A nanobody against a helical face of a Streptomyces isomerase

The target is 5-carboxymethyl-2-hydroxymuconate Delta-isomerase from Streptomyces, and the binder is a nanobody. The site poses a mixed chemical problem. It is built from helices whose exposed faces carry many alanines, which are small and greasy and offer little to grip. Charged and polar side chains break up that surface. A binder must therefore cover shallow hydrophobic ground closely while giving the polar groups suitable partners. Every structure here is modelled, and every outcome is a predicted shift in binding, not a measured one.

Target sequence: MPHLVLEYSGNVRDSFDPTAVLAEVHTALTTAGGFRPQDFKSRAVRLDTYAVGDGSREQSFANLDVRTFAGKSPETKAALAEAALAVLTRAFAQTMSETSCDVSVQVTELDRASYARARSEHA

Starting nanobody: QVQLQESGGGLVQAGGSLRLSCKASGIVSRILLTTWYRQAPGKERELVALISSRGNTLTVDSVKGRFTISRDNVQNTVYLEMNNLKPEDTAVYYCNAVLFADPNEYWGQGTQVTVSS

Co-folded model of the target and the binder:
């Protein structure tokens, strides 16, 4: 199931392939977390409109939301978030060195009872 | 800006135990995450366990209950305690570190673990 949303402010300095960054995040979240690579639905959004802090100096941010079904222990969720954070701190290293940059990851639990899905198969 | 040195590998009989060590030197205060990987002949490298600088741990299901990851902050060493070893645990074990705001990953040279039946 997991849905991943990577959002970052448009003033980031790094030049990266967002698809490659998402693939690295998928690997970091691995089968150890009970995820299958084929189950990820991920997107990255460069934000043209954003506000960071009080605006008194150049600031940037990147945030990853890992949306998954409830049932993981708090320790497992924390470790998954930190594993994904390690990928992001590498991907945004130039931005973090050149600006005041906040990089964060959260694991958001979804209630399975309120989740609906339909899919098609095409051979 | 860190160097990682694994130790503690060797030959052991099935059911036996080993403790791997990953000693870090250099700018160790910037380490965000330390991960043990393993690679068996002809297989892709796979994650085994990780520990964050905050002490959160994750261990893959295939070794859960048998392997434990821990850290000694005085000696800057991450341990992998491996119990009830099986022949399928045979692999080269690698230590990996990721640092805060560093584009690089840092790897040790690996330590061989061989589990005989």
């Amino acid at each position: 199931m997991p849905h991943l949303v990577l959002e970052y402010s448009g003033n980031v300095r790094d030049s990266f392939d967002p698809t490659a960054v998402l693939a690295e995040v998928h690997t970091a979240l691995t089968t150890a977390g009970g995820f299958r690579p084929q189950d990820f639905k991920s997107r990255a959004v460069r934000l043209d409109t954003y506000a960071v802090g009080d605006g008194s100096r150049e600031q940037s941010f990147a945030n990853l939301d890992v949306r998954t079904f409830a049932g993981k222990s708090p320790e497992t969720k924390a470790a998954l978030a930190e594993a994904a954070l390690a990928v992001l701190t590498r991907a945004f290293a130039q931005t973090m060195s050149e600006t005041s940059c906040d990089v964060s990851v959260q694991v958001t639990e979804l209630d399975r009872a309120s989740y609906a899905r339909a899919r098609s198969e095409h051979a | 800006q860190v160097q990682l040195q694994e130790s503690g590998g060797g030959l052991v009989q099935a059911g036996g135990s080993l403790r791997l060590s990953c000693k870090a030197s250099g700018i160790v205060s910037r380490i965000l995450l330390t991960t043990w990987y393993r690679q068996a002949p002809g297989k892709e490298r796979e994650l085994v366990a990780l520990i964050s600088s905050r002490g959160n741990t994750l261990t893959v299901d295939s070794v859960k209950g048998r392997f434990t990851i821990s850290r000694d902050n005085v000696q800057n060493t991450v341990y992998l305690e491996m119990n009830n070893l099986k022949p399928e645990d045979t692999a080269v074990y690698y230590c990996n570190a990721v640092l805060f705001a560093d584009p690089n990953e840092y790897w040790g040279q690996g330590t061989q673990v061989t589990v005989s039946s």

Residues are numbered sequentially along each chain. In the starting model, the nanobody's Leu32 and Leu33 in CDR1 cover the target's Leu85, Ala86, Thr89 and Ala83. In CDR2, Ser52, Arg54 and Asn56 engage the target's Glu82, while Leu58 lies over Ala32, Ala79 and Leu80. In CDR3, Val98 sits against Ala86 and Arg90, Phe100 and Ala101 against Met96, Pro103 against Ala93, and Glu105 forms a salt bridge with Arg90. This design is the first incumbent.

1. The first mutant carries p.Phe100Leu, in CDR3. In the incumbent, Phe100 lies against the target's Met96. The mutant underperforms the incumbent in silico, by a plain margin, and the change is dropped. The model gives no reliable placement for Leu100, so the contacts do not say why.

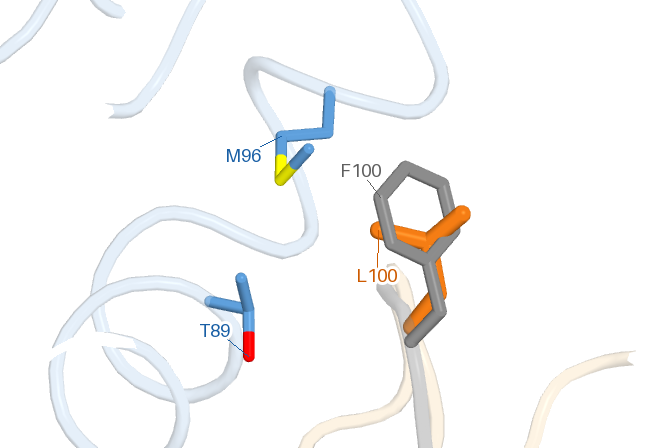
Close-up of p.Phe100Leu, with the old side chain in gray, the new one in orange and the target's Thr89 and Met96 in blue. Dashes in these pictures mark polar contacts in a single prediction; the text goes by what most predictions agree on, which may be fewer bonds.

2. Next comes p.Leu99Met + p.Ala101Pro, two CDR3 neighbors. Leu99 only grazes the target's Thr89, whereas Ala101 lies against Met96. Against the incumbent, this pair clearly underperforms in silico, and the starting design stays. Neither new residue is placed with confidence. Proline restricts the backbone, which may not suit the loop, but the two changes cannot be told apart.

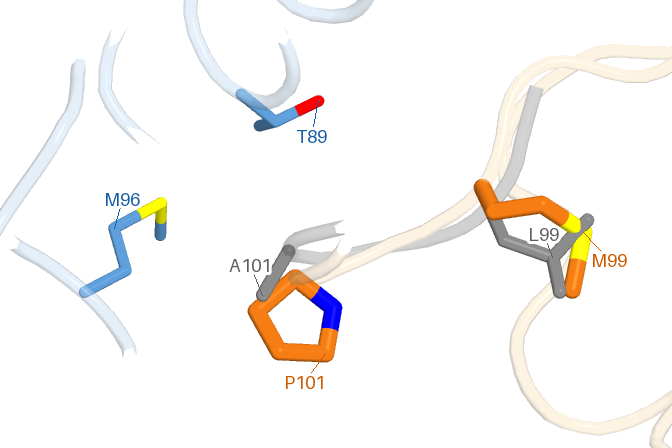
Close-up of p.Leu99Met + p.Ala101Pro laid onto the earlier design's pose, with the target's Thr89 and Met96.

3. The third mutant combines p.Leu58Ile in CDR2 with p.Pro103Phe in CDR3. Leu58 covers the target's Ala32, Ala79 and Leu80, and Pro103 sits on Ala93. In silico the incumbent again comes out plainly ahead, and neither change is kept. The predicted pose is too uncertain to read new contacts from. Phenylalanine is much bulkier than proline and may crowd the loop, though the share owed to each change is unknown.

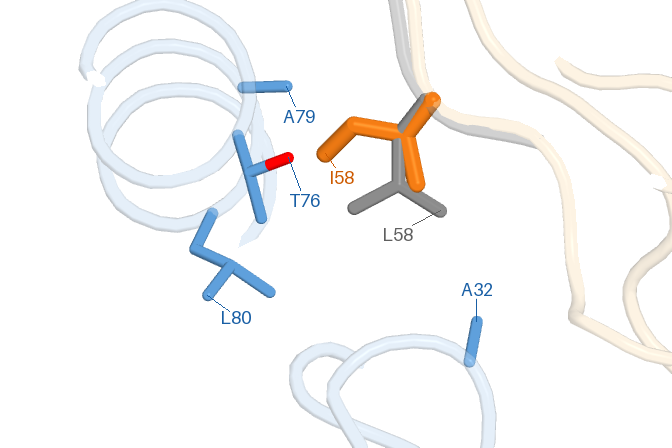
Close-up of p.Leu58Ile laid onto the earlier design's pose, with the target's Ala32, Thr76, Ala79 and Leu80.

4. Now p.Phe100Leu returns, joined by p.Glu105Gln, also in CDR3. Phe100 lies against the target's Met96, and Glu105 both contacts Arg90 and pairs with its charge. This double mutant outperforms the incumbent in silico by a wide margin, so both changes carry forward. Leu100 makes only light contact with Thr89 and Met96; Gln105 still rests on Arg90, without the salt bridge. Because p.Phe100Leu alone lost ground, the gain seems to need p.Glu105Gln, by itself or through the pairing. Why giving up a charge pair should help is not visible in the contacts.

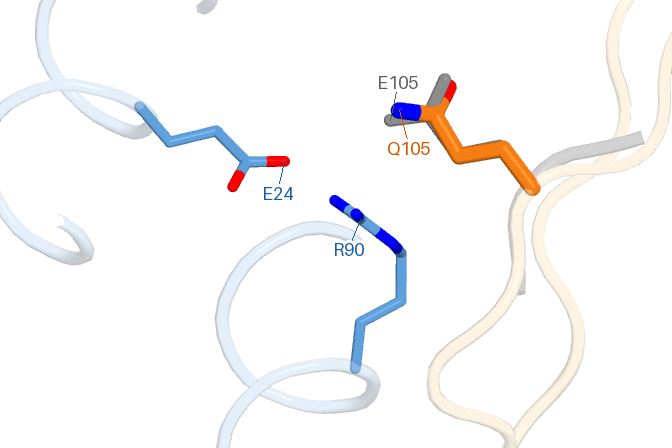
Close-up of p.Glu105Gln, with the target's Glu24 and Arg90.

5. On this new incumbent, p.Asn104Leu changes a CDR3 residue that just brushes the target's Arg90. The mutant underperforms by a large margin in silico, and Asn104 remains. No dependable pose emerges for Leu104. Leucine puts a greasy side chain where a polar one sat near a charged residue, a plausible but unproven reason.

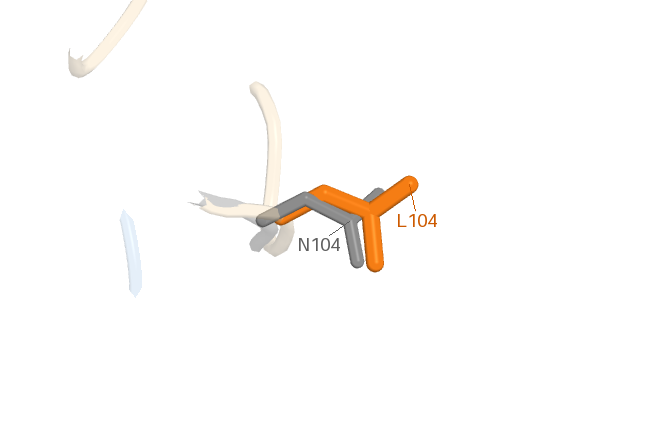
Close-up of p.Asn104Leu, with no target residue close enough to be drawn.

6. The change p.Pro103Ile returns to the CDR3 position beside the target's Ala93. In the incumbent, Pro103 covers that alanine, and its backbone hydrogen-bonds to Arg90. The mutant falls far short of the incumbent in silico, so the proline stays. The new side chain has no confident position. Isoleucine is hydrophobic too, so greasiness alone is not enough; losing proline's rigidity may be what hurts.

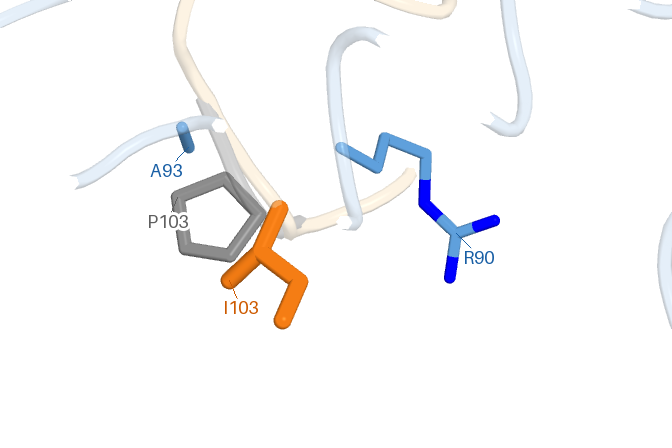
Close-up of p.Pro103Ile laid onto the earlier design's pose, with the target's Arg90 and Ala93.

7. Two CDR2 changes follow, p.Ser52Ile + p.Leu58Val. Ser52 hydrogen-bonds to the target's Glu82 and lies against it, while Leu58 covers Ala32 and Ala79. Together they underperform heavily in silico, and neither is adopted. The model offers no trustworthy contacts for either. Isoleucine cannot replace the serine side chain's hydrogen bonding beside an acid, and valine is smaller than leucine; either loss could contribute.

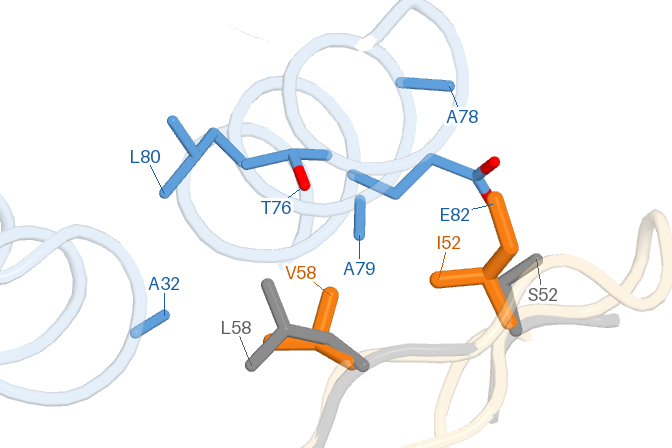
Close-up of p.Ser52Ile + p.Leu58Val laid onto the earlier design's pose, with the target's Ala32, Thr76, Ala78, Ala79, Leu80 and Glu82.

8. A single CDR3 change, p.Leu99Ser, replaces the leucine that lightly touches the target's Thr89. In silico, the mutant does far worse than the incumbent, which is retained. Ser99 cannot be placed reliably. Serine is smaller and more polar, but so slight an original contact does not explain so large a loss.

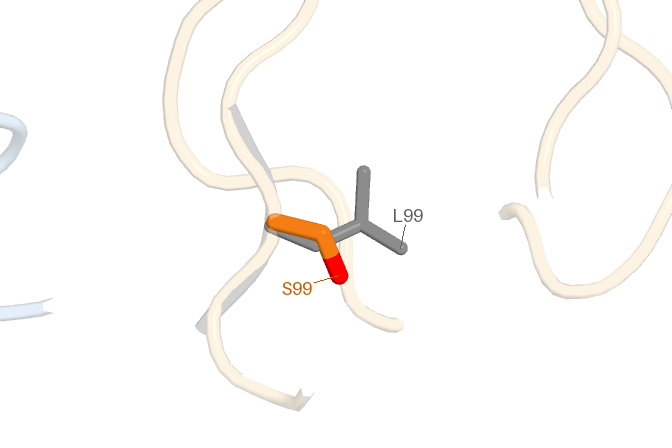
Close-up of p.Leu99Ser laid onto the earlier design's pose, with no target residue close enough to be drawn.

9. In CDR2, p.Leu50Tyr + p.Ser52Arg enlarges two side chains at once. Leu50 makes marginal contact with the target's Ala79 and Ala83; Ser52 hydrogen-bonds to Glu82 and rests on it. The incumbent wins by a large margin in silico, and both original residues stay. No firm pose is available for the new pair. Arginine's charge should suit Glu82, so charge does not account for the loss; the added bulk of both residues may.

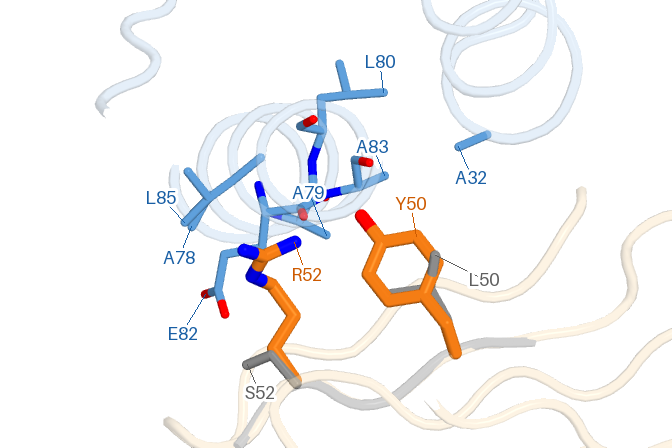
Close-up of p.Leu50Tyr + p.Ser52Arg laid onto the earlier design's pose, with the target's Ala32, Ala78, Ala79, Leu80, Glu82, Ala83 and Leu85.

10. Larger aromatics enter CDR3 with p.Val98Phe + p.Pro103Trp. Val98 sits against the target's Ala86 and Arg90, while Pro103 covers Ala93 and hydrogen-bonds to Arg90 through its backbone. This mutant strongly underperforms in silico, and the incumbent is unchanged. Its contacts cannot be assigned with confidence. Two bulky rings may be too large for this closely covered surface, but the pair leaves their separate effects unresolved.

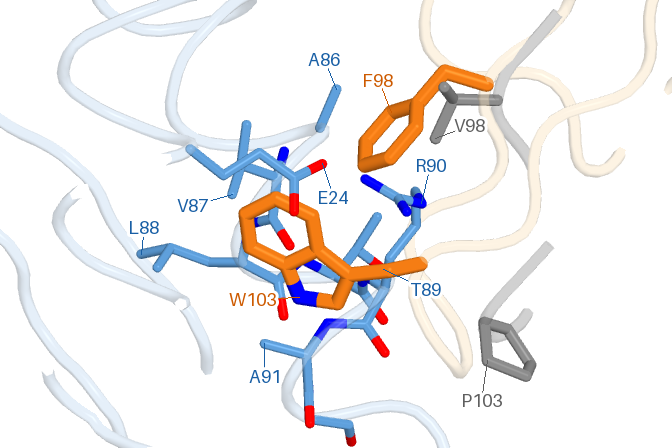
Close-up of p.Val98Phe + p.Pro103Trp laid onto the earlier design's pose, with the target's Glu24, Ala86, Val87, Leu88, Thr89, Arg90, Ala91 and Phe92.

11. With p.Asp102Arg, a CDR3 acid becomes a base. Asp102 has only glancing contact with the target's Thr89, Arg90 and Ala93. Measured against the incumbent in silico, the mutant is far behind, and Asp102 is kept. Arg102 has no well-defined pose. A positive charge brought near Arg90 would be expected to repel it, which fits the result.

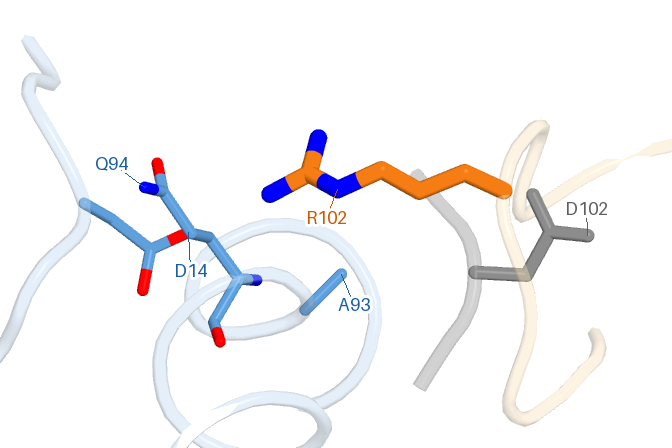
Close-up of p.Asp102Arg laid onto the earlier design's pose, with the target's Asp14, Ala93 and Gln94.

12. The next mutant joins p.Asn56Arg in CDR2 to p.Leu100Glu in CDR3. Asn56 lies against the target's Ala78 and Glu82 and hydrogen-bonds to Glu82; Leu100 lightly touches Thr89 and Met96. It underperforms in silico by a plain margin, leaving the incumbent in place. Here the nanobody is modelled in a different pose. The side chain of Arg56 hydrogen-bonds to the backbone of Thr99 and rests on Thr99 and Ser100, while Glu100 hydrogen-bonds to Gln94. These new polar contacts apparently do not repay the loss of the old arrangement, and neither change can be blamed alone.

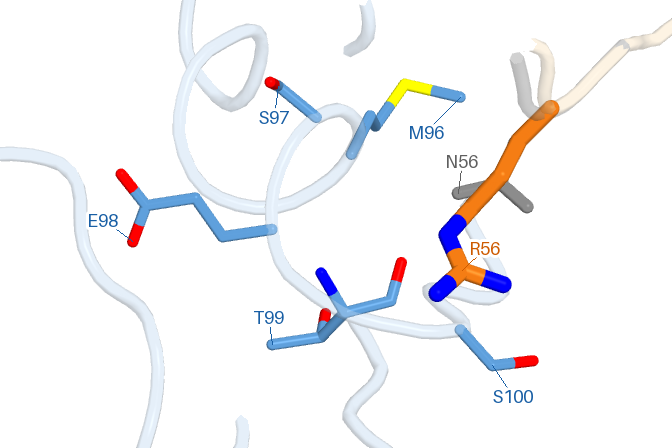
Close-up of p.Asn56Arg, with the old binder laid onto the new pose and the target's Met96, Ser97, Glu98, Thr99 and Ser100.

13. Position 100 changes again, this time alone, with p.Leu100Asn. In the incumbent, Leu100 barely reaches the target's Thr89 and Met96. The mutant outperforms it in silico by a wide margin and becomes the new incumbent, keeping Gln105. Asn100 now hydrogen-bonds to Thr89. Elsewhere, Asn56 gains contact with Ala79, Leu58 with Thr76, and the backbone of Thr57 hydrogen-bonds to Glu75. A polar side chain probably suits Thr89 better than leucine does.

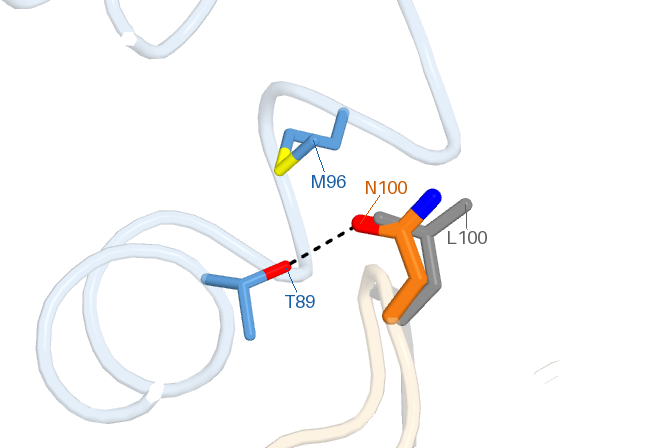
Close-up of p.Leu100Asn, with the target's Thr89 and Met96.

14. In CDR2, p.Leu50Ser + p.Gly55Arg alters two residues at the edge of contact. Leu50 grazes the target's Ala32, Ala79 and Ala83, and Gly55 grazes Glu75. The pair underperforms markedly in silico, and both original residues remain. The model cannot settle where the new side chains go. Serine gives the alanines a less greasy partner, but arginine near an acid would be expected to help, so the cause stays open here.

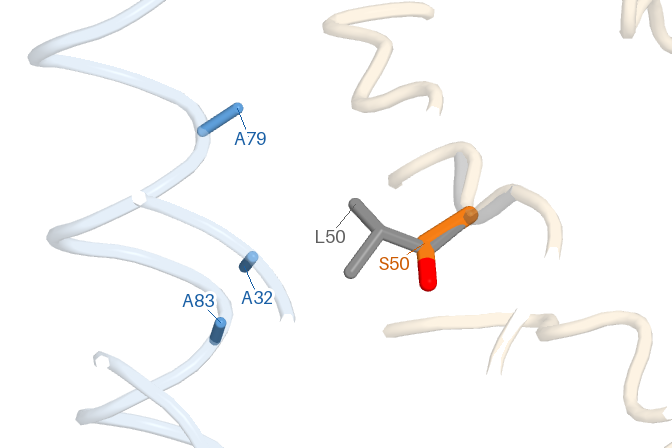
Close-up of p.Leu50Ser laid onto the earlier design's pose, with the target's Ala32, Ala79 and Ala83.

15. The mutant p.Leu58Tyr + p.Asn104Asp spans CDR2 and CDR3. Leu58 covers the target's Ala32, Thr76, Ala79 and Leu80, and Asn104 lightly touches Arg90. The incumbent holds its place, as the pair falls well behind it in silico. Neither replacement has a dependable set of contacts. An acid near Arg90 looks favorable on charge, so tyrosine's larger, more polar side chain on the greasy patch is the likelier problem, though this is not isolated.

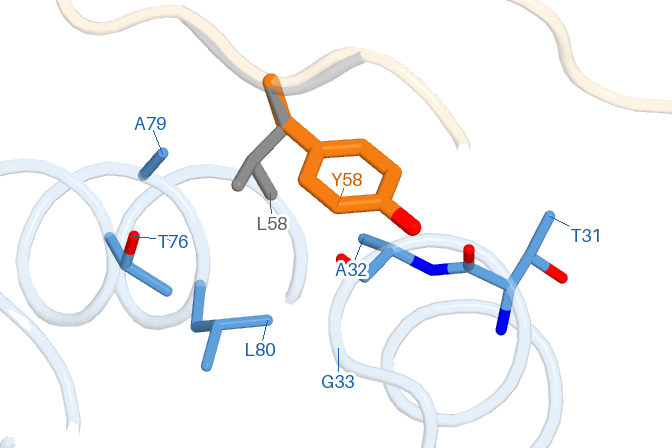
Close-up of p.Leu58Tyr laid onto the earlier design's pose, with the target's Thr31, Ala32, Gly33, Thr76, Ala79 and Leu80.

16. Next, p.Leu32Val in CDR1 is paired with p.Val98Tyr in CDR3. Leu32 lies over the target's Leu85, Ala86 and Thr89; Val98 sits beside it on Ala86 and against Arg90. In silico this mutant trails the incumbent by a wide margin, and neither change is accepted. Its interface is not resolved with confidence. One side chain shrinks while the other grows, which may upset a close fit over Ala86.

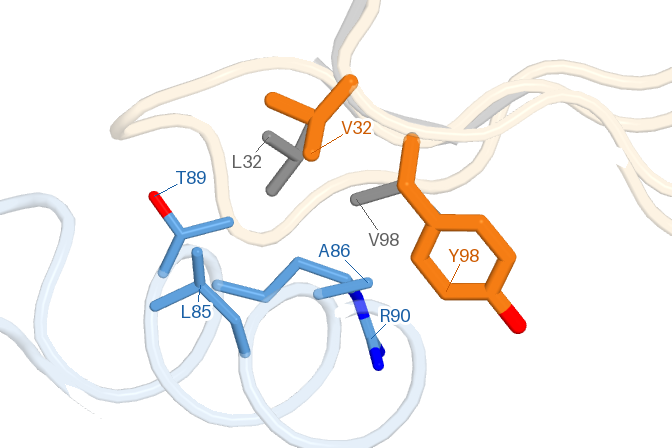
Close-up of p.Leu32Val + p.Val98Tyr laid onto the earlier design's pose, with the target's Leu85, Ala86, Thr89 and Arg90.

17. Here p.Leu50Ser is tested without its former partner. Leu50 in CDR2 still has only slight contact with the target's Ala32, Ala79 and Ala83. The mutant underperforms by a large margin in silico, so leucine stays. Ser50 has no confident pose, but this change alone is evidently enough to cost the design heavily in prediction. Losing a greasy side chain beside three alanines is the likely reason.

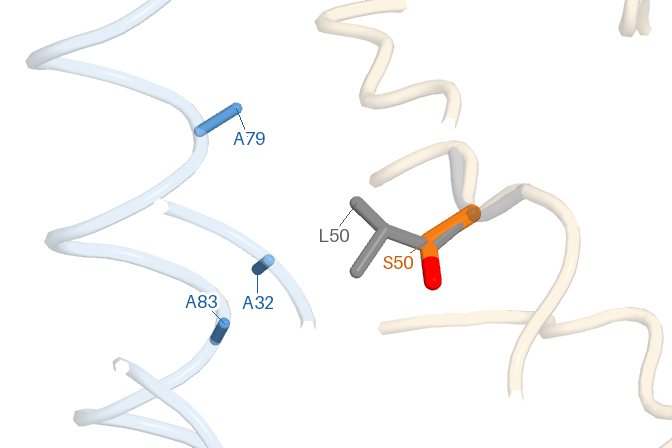
Close-up of p.Leu50Ser laid onto the earlier design's pose, with the target's Ala32, Ala79 and Ala83.

18. Finally, p.Leu32Tyr changes the CDR1 leucine that covers the target's Leu85, Ala86 and Thr89. It too does much worse than the incumbent in silico, and Leu32 is retained. The position of Tyr32 is not reliably predicted. Tyrosine is larger and more polar than leucine, and may fit this hydrophobic patch poorly.

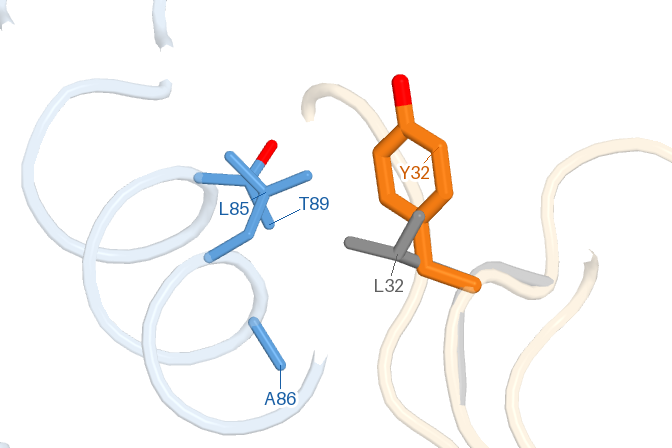
Close-up of p.Leu32Tyr laid onto the earlier design's pose, with the target's Leu85, Ala86 and Thr89.

The best design overall is the mutant from paragraph 13. It differs from the starting nanobody by p.Phe100Asn + p.Glu105Gln, and outperforms it by a wide margin in silico, with a confidently predicted interface.

Final nanobody: QVQLQESGGGLVQAGGSLRLSCKASGIVSRILLTTWYRQAPGKERELVALISSRGNTLTVDSVKGRFTISRDNVQNTVYLEMNNLKPEDTAVYYCNAVLNADPNQYWGQGTQVTVSS

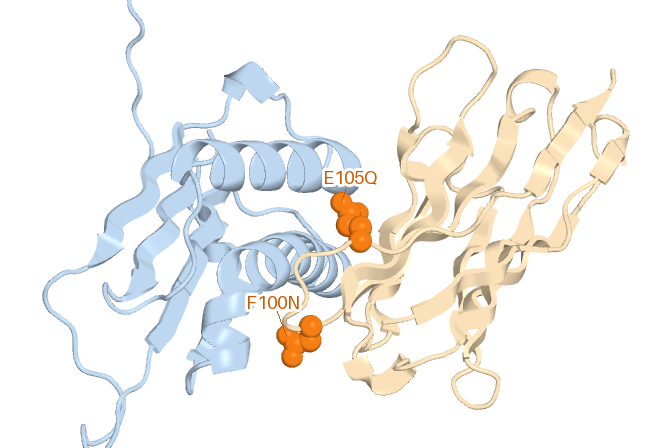
The whole final complex, with the target in pale blue, the binder in pale orange and the side chains that differ from the start as orange spheres.

What the predictions favor on this target is a close hydrophobic cover with well-placed polar contacts. Leu32 suits the patch formed by Leu85, Ala86 and Thr89: tyrosine alone loses heavily, and valine loses in a pair. Leu50 should stay greasy, since serine alone is costly. Leu58 is best left as leucine over Ala32, Thr76, Ala79 and Leu80, although isoleucine, valine and tyrosine were each tried only alongside another change.

Around Glu82, the predictions favor keeping Ser52 and Asn56, which both hydrogen-bond to it; their replacements also came only in pairs. In CDR3, position 100 favors a small polar side chain that can reach Thr89, and asparagine does better than leucine in a direct comparison. Gln105 keeps contact with Arg90 without a charge, but its benefit was never tested apart from a change at position 100. Pro103 is worth preserving beside Ala93 and Arg90, as isoleucine alone fails badly and bulky aromatics fare no better in pairs. Val98 has lost only in pairs, to larger aromatics.

The changes to avoid are a positive charge at position 102, near Arg90, a leucine at position 104, and a serine at position 99. That last residue, like Leu50, shows that a light contact in the model can still matter greatly to the predicted outcome.